The target was a cupin type-2 domain-containing protein from Alphaproteobacteria: MTLSTGETLTPKEIQAGWQNGNIGTERVLDTDDMTIWHLRLDPGDTIAPHRHDRPYFWTVMTDGKGLSRFDDGREVAVTYKAGDTQHFPDLTPESGFVHDLTNNGNTPLIFVTVEFHSPVDHPVTSDATRHFDTIKNR

The starting design was a 75-residue minibinder: MSKFEKAKEKYRNIDLSDLSDEDIAELQSFSSPELILIILYNLLYQSGASDEQIEEIADAADEVLNSDEFRRNFQ

In silico complex, binder last:
């Protein structure tokens, strides 16, 4: 069974997403080459719309289910198996996108997510270490 | 044991918020695939995953991390 919101990201959500480089809920480690994020969503939680405009990779640490809404109007449901790994090696600002992700399962959904960058393009922010946004509280 | 294997053990059960400047410098000396794996092991261990679950998840991720496609990010 797949849950669907039936709603696409609004223009305001997309605009906010392009200003939001937090691709996880906690920044674990930031190096010259990459930022490693921890992403934890309890059932019903949503990570707020955010941009992906650099090569990145994720590994899911749990079984679970997710629902993503993309800036192009797509809604994608995924069933995760712990260890599933996805890599986007060719992503650029030109081919980038905004999406959110809702845990529409009944157990915690947890990822390690890595964004790659160069020192010149490094999107380091000192305030990104503990960031969590959920739709459950709305 | 290799430098990498020793680091996997050393950092497996450490609170990453307590890393010293020396630890950070050591971690930065690893290739990005190695560093990602070290961090993945730590987070899995901290989450309470069993040794079997940790190895299964890490092995799956390692397969991607060692692919030619992945290595293009660091060339």
């Amino acid at each position: 069974m797949t849950l669907s919101t039936g709603e696409t990201l609004t223009p305001k959500e997309i605009q906010a997403g392009w200003q939001n480089g937090n691709i996880g809920t906690e920044r674990v480690l930031d190096t010259d080459d990459m930022t490693i994020w921890h992403l934890r969503l309890d059932p019903g939680d949503t990570i707020a719309p955010h941009r992906h405009d650099r090569p990145y990779f994720w590994t899911v640490m749990t079984d679970g289910k997710g629902l993503s809404r993309f800036d192009d109007g797509r809604e994608v449901a995924v069933t995760y198996k712990a260890g599933d790994t996805q890599h986007f090696p060719d992503l650029t600002p030109e081919s980038g996108f905004v999406h959110d992700l809702t845990n529409n399962g009944n157990t915690p959904l947890i990822f390690v997510t890595v964004e790659f960058h160069s020192p010149v393009d490094h999107p380091v922010t000192s305030d990104a270490t503990r960031h969590f946004d959920t739709i459950k509280n709305r | 044991m290799s430098k990498f294997e020793k680091a996997k053990e050393k950092y497996r059960n450490i609170d990453l918020s307590d890393l010293s400047d020396e630890d950070i410098a050591e971690l930065q000396s690893f290739s990005s695939p190695e560093l990602i794996l070290i961090i993945l092991y730590n987070l899995l261990y901290q989450s309470g995953a069993s040794d079997e679950q940790i190895e299964e998840i890490a092995d799956a991720a390692d397969e991607v991390l060692n692919s030619d496609e992945f290595r293009r990010n660091f060339q």

The site was a largely hydrophobic face of the target's strands, bordered by loops. Helix 3 of the binder laid L35, I36, I39, L40, L43 and L44 across target residues including M34, F57, M61 and V112. Helix 4 ran past target T59, G83 and T85, while helix 5 met target H87, D90 and F116.

Every structure and effect described here came from computational prediction, and none was measured. Each variant was built on, and compared with, the best design so far, called the incumbent. Substitutions always refer to the binder.

For A61G/R72I, predicted binding was greatly weakened relative to the incumbent. A61 had rested on target T59, and R72 had formed a salt bridge with target D90. Glycine removes a methyl group and destabilizes helices, while isoleucine cannot pair with an acid. No reliable complex was obtained, so either could have been responsible.

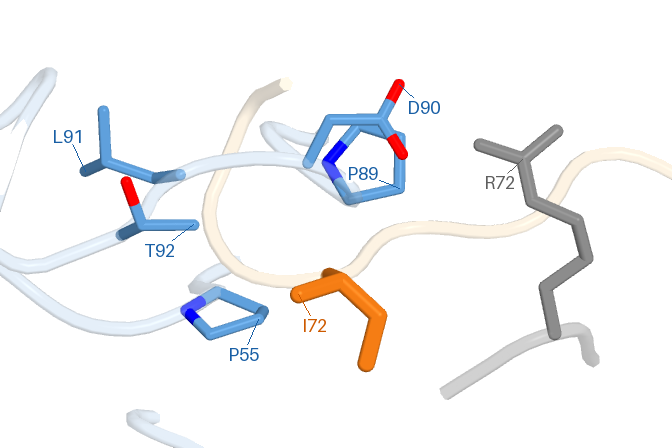
R72I overlaid on the incumbent's pose near target P89 and D90, with the old side chain gray, the new one orange and target residues blue. Only one of the repeated predictions is pictured each time, with dashes for its possible hydrogen bonds; a bond that most other predictions lack is treated as absent in the text.

There was reason to expect that L43D/R72K/F74Y would make binding much weaker. L43 had lain against target M61 and V112, nonpolar neighbors for which a carboxylate is a poor partner. The changes facing target D90 and F116 were chemically milder, but the variant's placement was too uncertain to confirm aspartate as the cause.

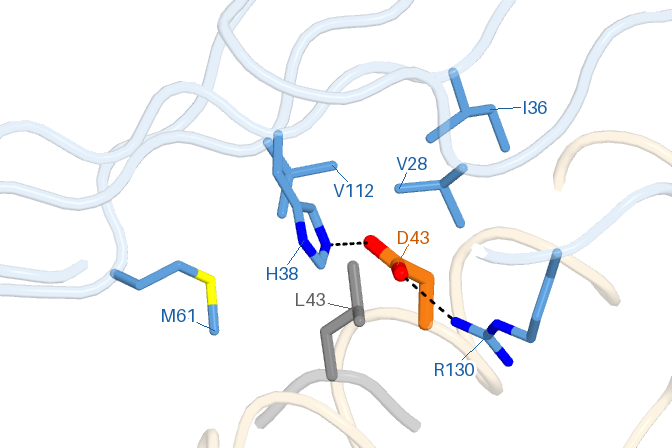
L43D near target V28, M61 and V112.

I39L/L43H/A60E was flagged for a large predicted loss of affinity, with no dependable binding mode. It reshaped the side chain touching target I36, put a polar ring against target M61 and V112, and brought a charge toward target G83. Each change could have disturbed nonpolar packing.

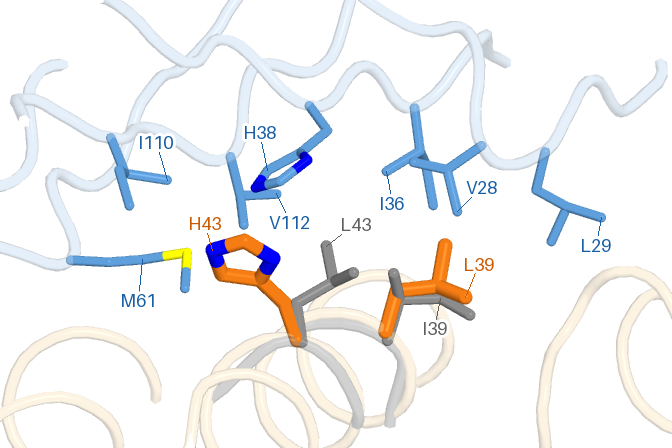
L43H and I39L overlaid on the incumbent's pose near target I36, M61 and V112.

With A60Y/E69K, computed binding fell sharply and no convincing complex emerged. Tyrosine may have been too bulky where alanine had approached target G83. Lysine also reversed the charge of a residue lying on target P89, next to the acidic D90.

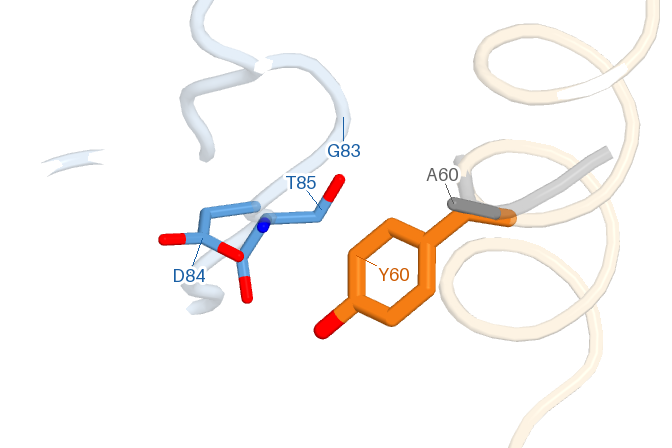
A60Y overlaid on the incumbent's pose near target G83 and T85.

S47P/E69M was expected to bind far more weakly, and its position was unresolved. S47 had only grazed target M61, but proline lacks a backbone amide hydrogen and could have distorted helix 3. Methionine removed the charge beside target P89.

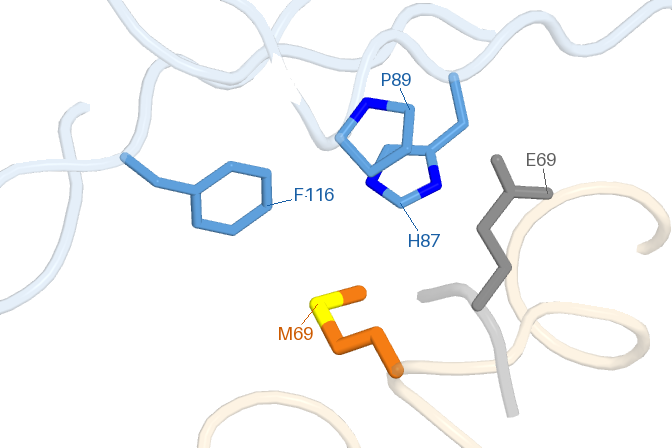
E69M overlaid on the incumbent's pose near target H87 and P89.

F70L/N73E registered as making little difference to predicted affinity. Leucine kept the contacts with target F57 and H87 but no longer reached F116. Glutamate, like asparagine, hydrogen-bonded to target H87 and touched F116, while binder E69 lost target P89. An aromatic ring at position 70 thus seemed dispensable, although the starting design remained the incumbent.

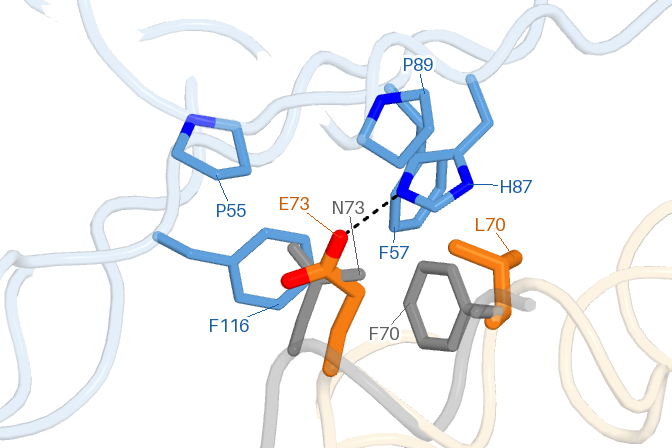
N73E and F70L near target F57, H87 and F116.

For V64L/L65V, modelled binding was much weakened. Both original residues had touched target F57, and V64 also met T85. The exchange preserved hydrophobicity but moved bulk along helix 4, suggesting that shape mattered, though there was no trustworthy structure to inspect.

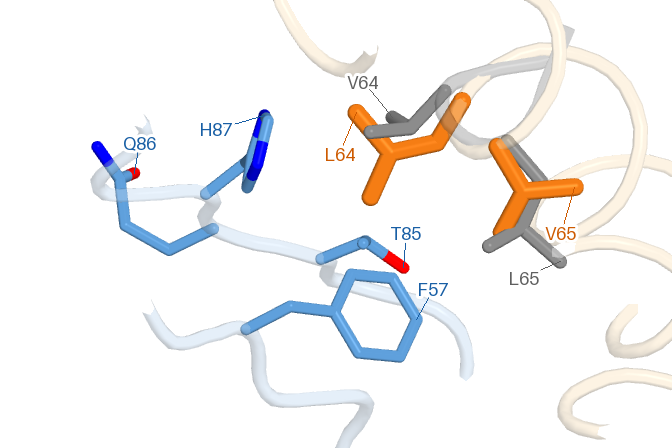
V64L and L65V overlaid on the incumbent's pose near target F57 and T85.

There were grounds to expect that Q28I/I36L would weaken binding severely. Q28 had lain against the polar target T31, and binder I36 had nestled among target M34, F57 and V114. The variant could not be placed reliably, perhaps because leucine branches differently or because position 28 lost its long, flexible side chain.

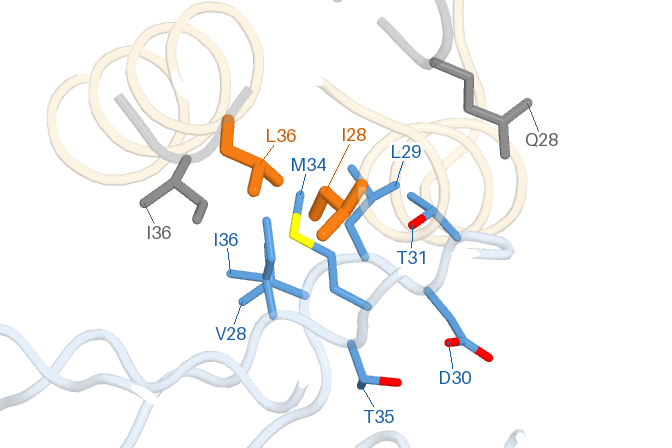
I36L and Q28I overlaid on the incumbent's pose near target T31 and M34.

Q28I/A60V was marked for a steep drop in computed affinity, again without a settled pose. Both substitutions put β-branched residues into helices, beside target T31 and G83 respectively. The recurrence of Q28I cast suspicion on it without isolating it.

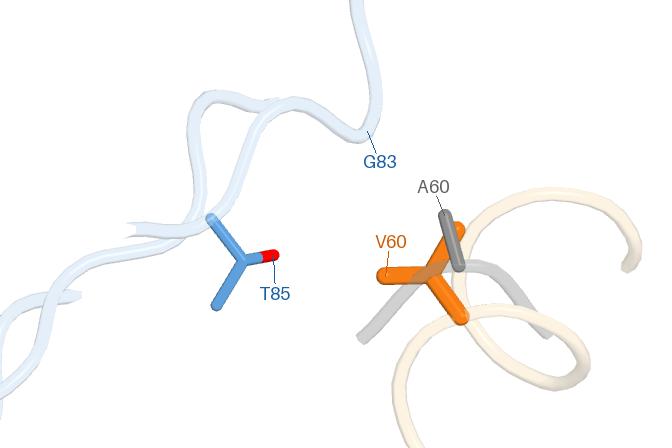
A60V overlaid on the incumbent's pose near target G83 and T85.

With E69D/N73G/F74V, predicted binding was far weaker and the arrangement of the complex uncertain. All three side chains shrank. Glycine could not retain the side-chain hydrogen bond to target H87, and aspartate and valine offered less reach toward target P89 and F116.

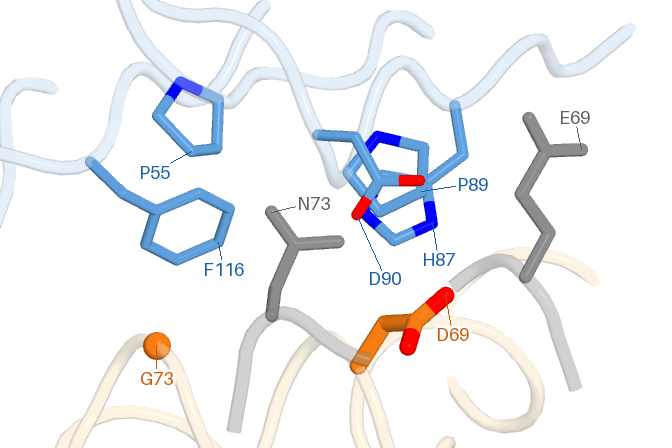
N73G and E69D near target H87, P89 and F116.

I36K/A60V/F70Q was expected to make binding much weaker, and yielded no credible complex. Besides enlarging the residue near target G83, it replaced two hydrophobic neighbors of target F57 with charged or polar ones. Burying such groups without partners is costly, a plausible source of the loss.

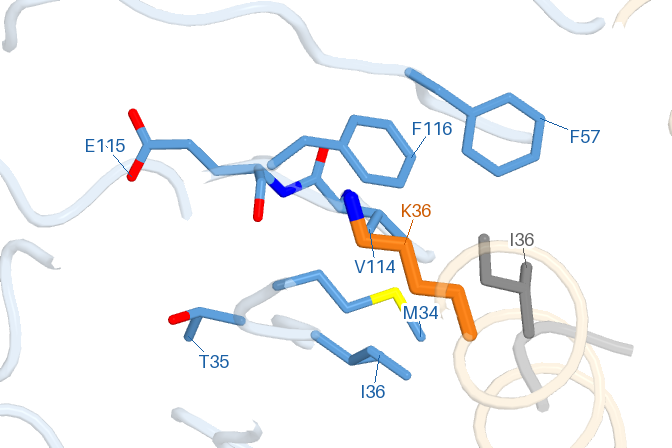
I36K overlaid on the incumbent's pose near target M34, F57 and V114.

S47D/F70M was flagged for a large predicted gain in affinity. Where serine had only brushed target M61, aspartate hydrogen-bonded to target H38 and rested against M61 and I110. Methionine retained phenylalanine's contacts with target F57, H87 and F116, perhaps fitting them more flexibly. Binder L43 lost target M61, but I24, L27 and Q28 of helix 2 gained target F132. The credit could not be divided, and both substitutions passed into the new incumbent.

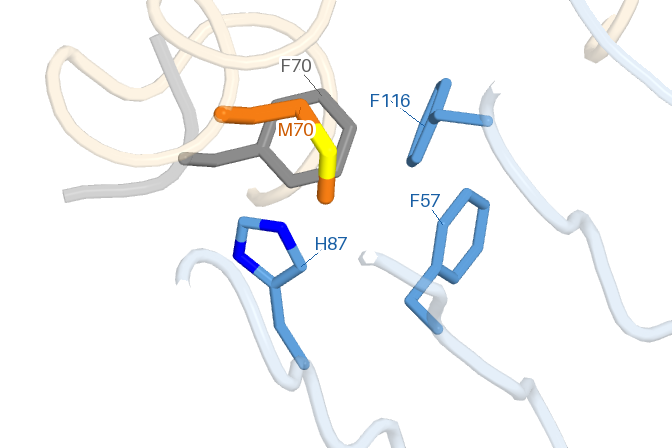
F70M near target F57, H87 and F116.

For L19Y/L27Q/R72H, computed binding was greatly weakened, with no well-defined pose. L19 had made no consistent target contact. Glutamine, however, replaced a hydrophobic partner of target F132, and the shorter, mostly neutral histidine was unlikely to preserve the salt bridge to target D90.

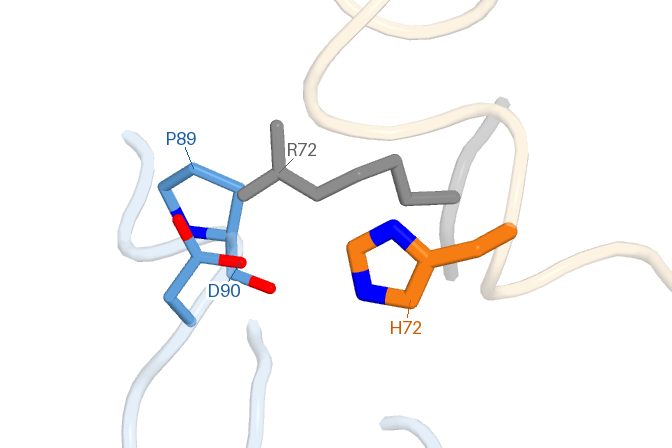
R72H near target P89 and D90.

There was reason to expect that S17N/S32Q/A60N would make binding stronger. S17 had skimmed target T134 and N137, whereas asparagine settled against K136. The longer Q32 kept target M34 and added D33, while position 60 stayed only marginally in touch with target G83. Elsewhere, binder I36 gained target F116, L40 gained T59 and Q75 gained D33. Longer polar side chains seemed to suit the site's rim, and all three substitutions were carried forward.

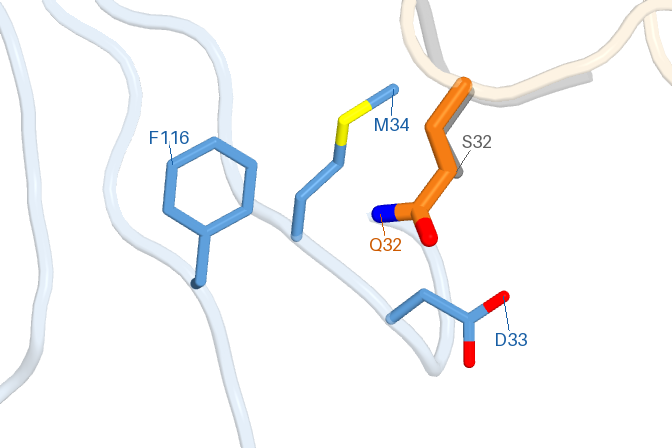
S32Q near target D33, M34 and F116.

E56K/M70F was marked for a large loss of predicted affinity. Position 56 went from no consistent contact to grazing target A82, and phenylalanine touched the same target residues as methionine, so local contacts explained little. Farther away, binder N17 lost target K136, I39 lost L29, and N73 lost its hydrogen bond to the backbone of P89.

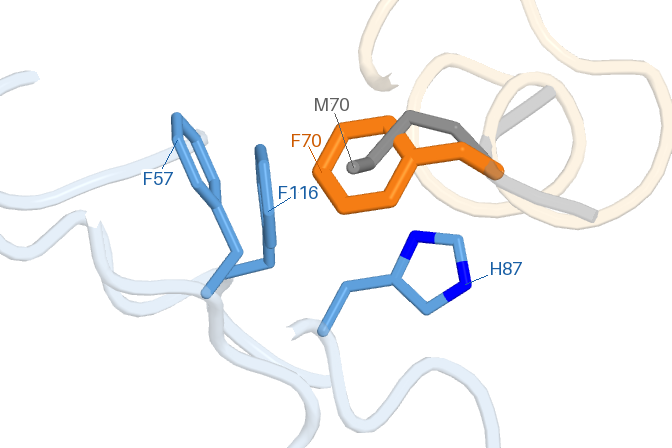
M70F near target F57, H87 and F116.

With Q46N/M70F/N73F, modelled binding was weakened. Position 46 had no lasting target contact with either residue. F70 added target Y56 and P89, but F73, though still against target P55 and F116, could not make asparagine's hydrogen bonds to H87 and the P89 backbone. The binder shifted, and its N17 and Q32 lost their partners.

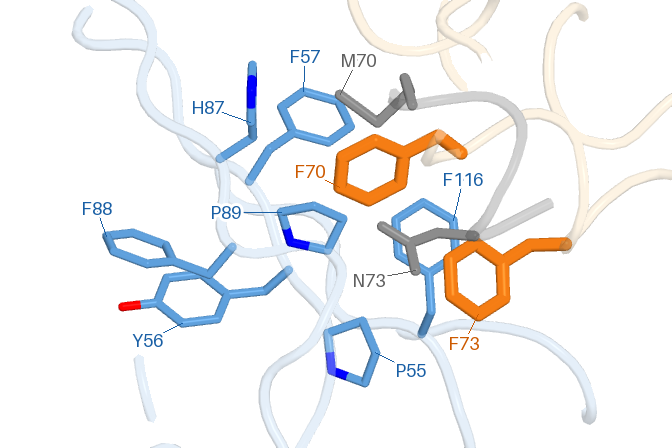
M70F and N73F near target Y56, H87, P89 and F116.

M70F/R72K/N73F was expected to make binding weaker. Lysine preserved the salt bridge to target D90, while the phenylalanines again broadened packing at position 70 and removed the hydrogen bonds at 73. In helix 3, I36 lost target F57, I39 lost L29 and L40 lost T59. The aromatic pair, shared with the previous variant, was the likelier cause.

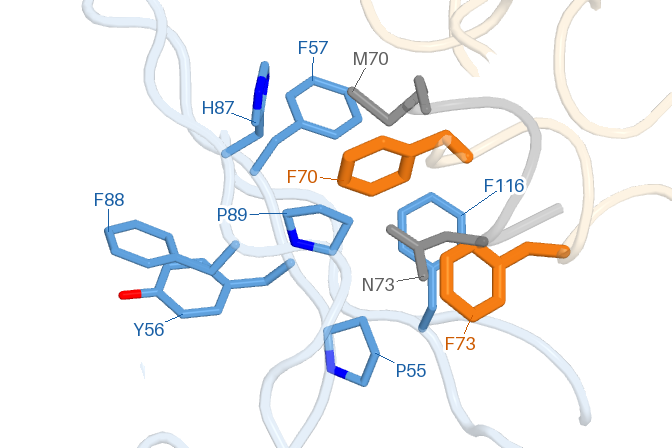
M70F and N73F near target P55, F57, H87 and F116.

Q28M/L65I/F74Y registered as leaving predicted affinity about the same, and was not adopted. Methionine gave up a hydrogen bond to the backbone of target R130 but packed against R130 and F132. I65 still met target F57, and Y74 still met F116. Binder V64 gained target F57 and H87, perhaps offsetting losses that included N73's hydrogen bond to H87.

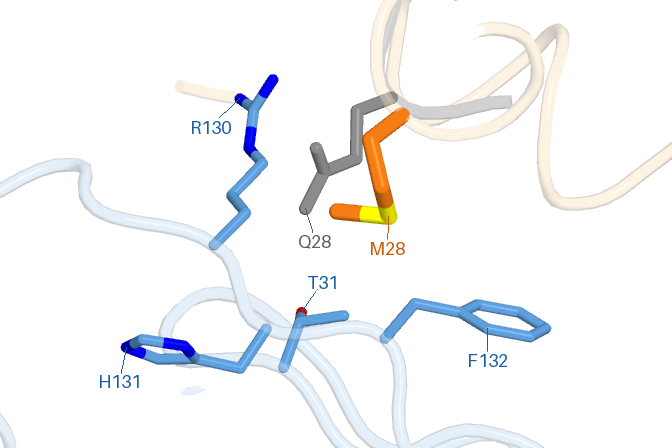
Q28M near target R130 and F132.

For L19F/I36L/L65M, predicted binding was much weakened. Position 19 lost its faint contact with target F132, and M65 stayed on target F57. Leucine at 36 touched target I36 but no longer F116. Despite new hydrogen bonds elsewhere, binder L35 lost target M34, L40 lost T59 and N73 lost its bond to H87. As in the earlier I36L variant, disturbed packing of helix 3 was a possible cause.

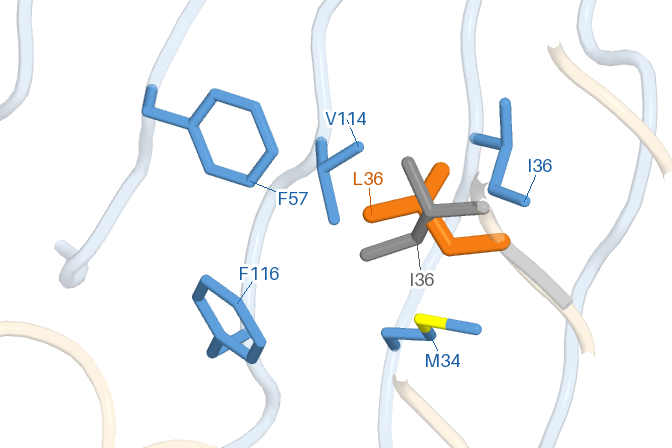
I36L near target M34, F57, V114 and F116.

The best design overall carried S17N/S32Q/S47D/A60N/F70M and was predicted, with a confidently modelled interface, to bind far better than the start: MSKFEKAKEKYRNIDLNDLSDEDIAELQSFSQPELILIILYNLLYQDGASDEQIEEIADNADEVLNSDEMRRNFQ

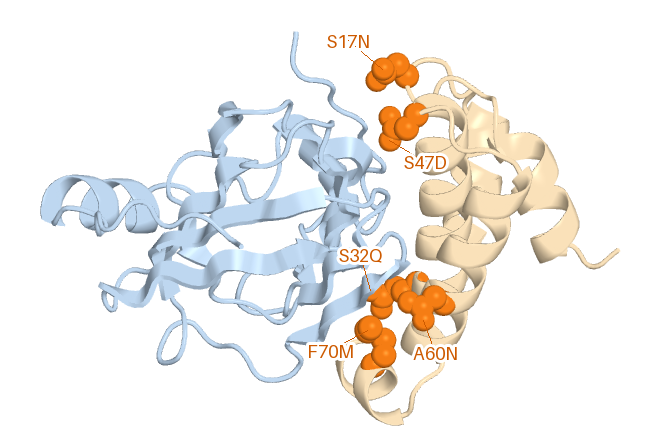
The final complex, with the target pale blue, the binder pale orange and side chains that differ from the start as orange spheres.

The predictions favored a hydrophobic center, with binder L35, I36, I39, L40, L43 and L44 covering the target's strands, V64 and L65 meeting target T85 and F57, and I24 and L27 resting on target F132. At position 70, methionine was the preferred partner for target F57, H87 and F116, and position 74 accepted either phenylalanine or tyrosine against F116.

Around that center, they favored polar side chains with partners in reach: binder D47 for target H38, N17 for K136, Q32 for D33, a positive charge at 72 for D90, and a hydrogen-bonding residue at 73 near H87 and P89. Because substitutions always came in groups, these preferences remain inferences. On that evidence, the changes to avoid were polar or charged residues at 36 and 43, leucine at 36, isoleucine at 28, proline at 47, and paired phenylalanines at 70 and 73.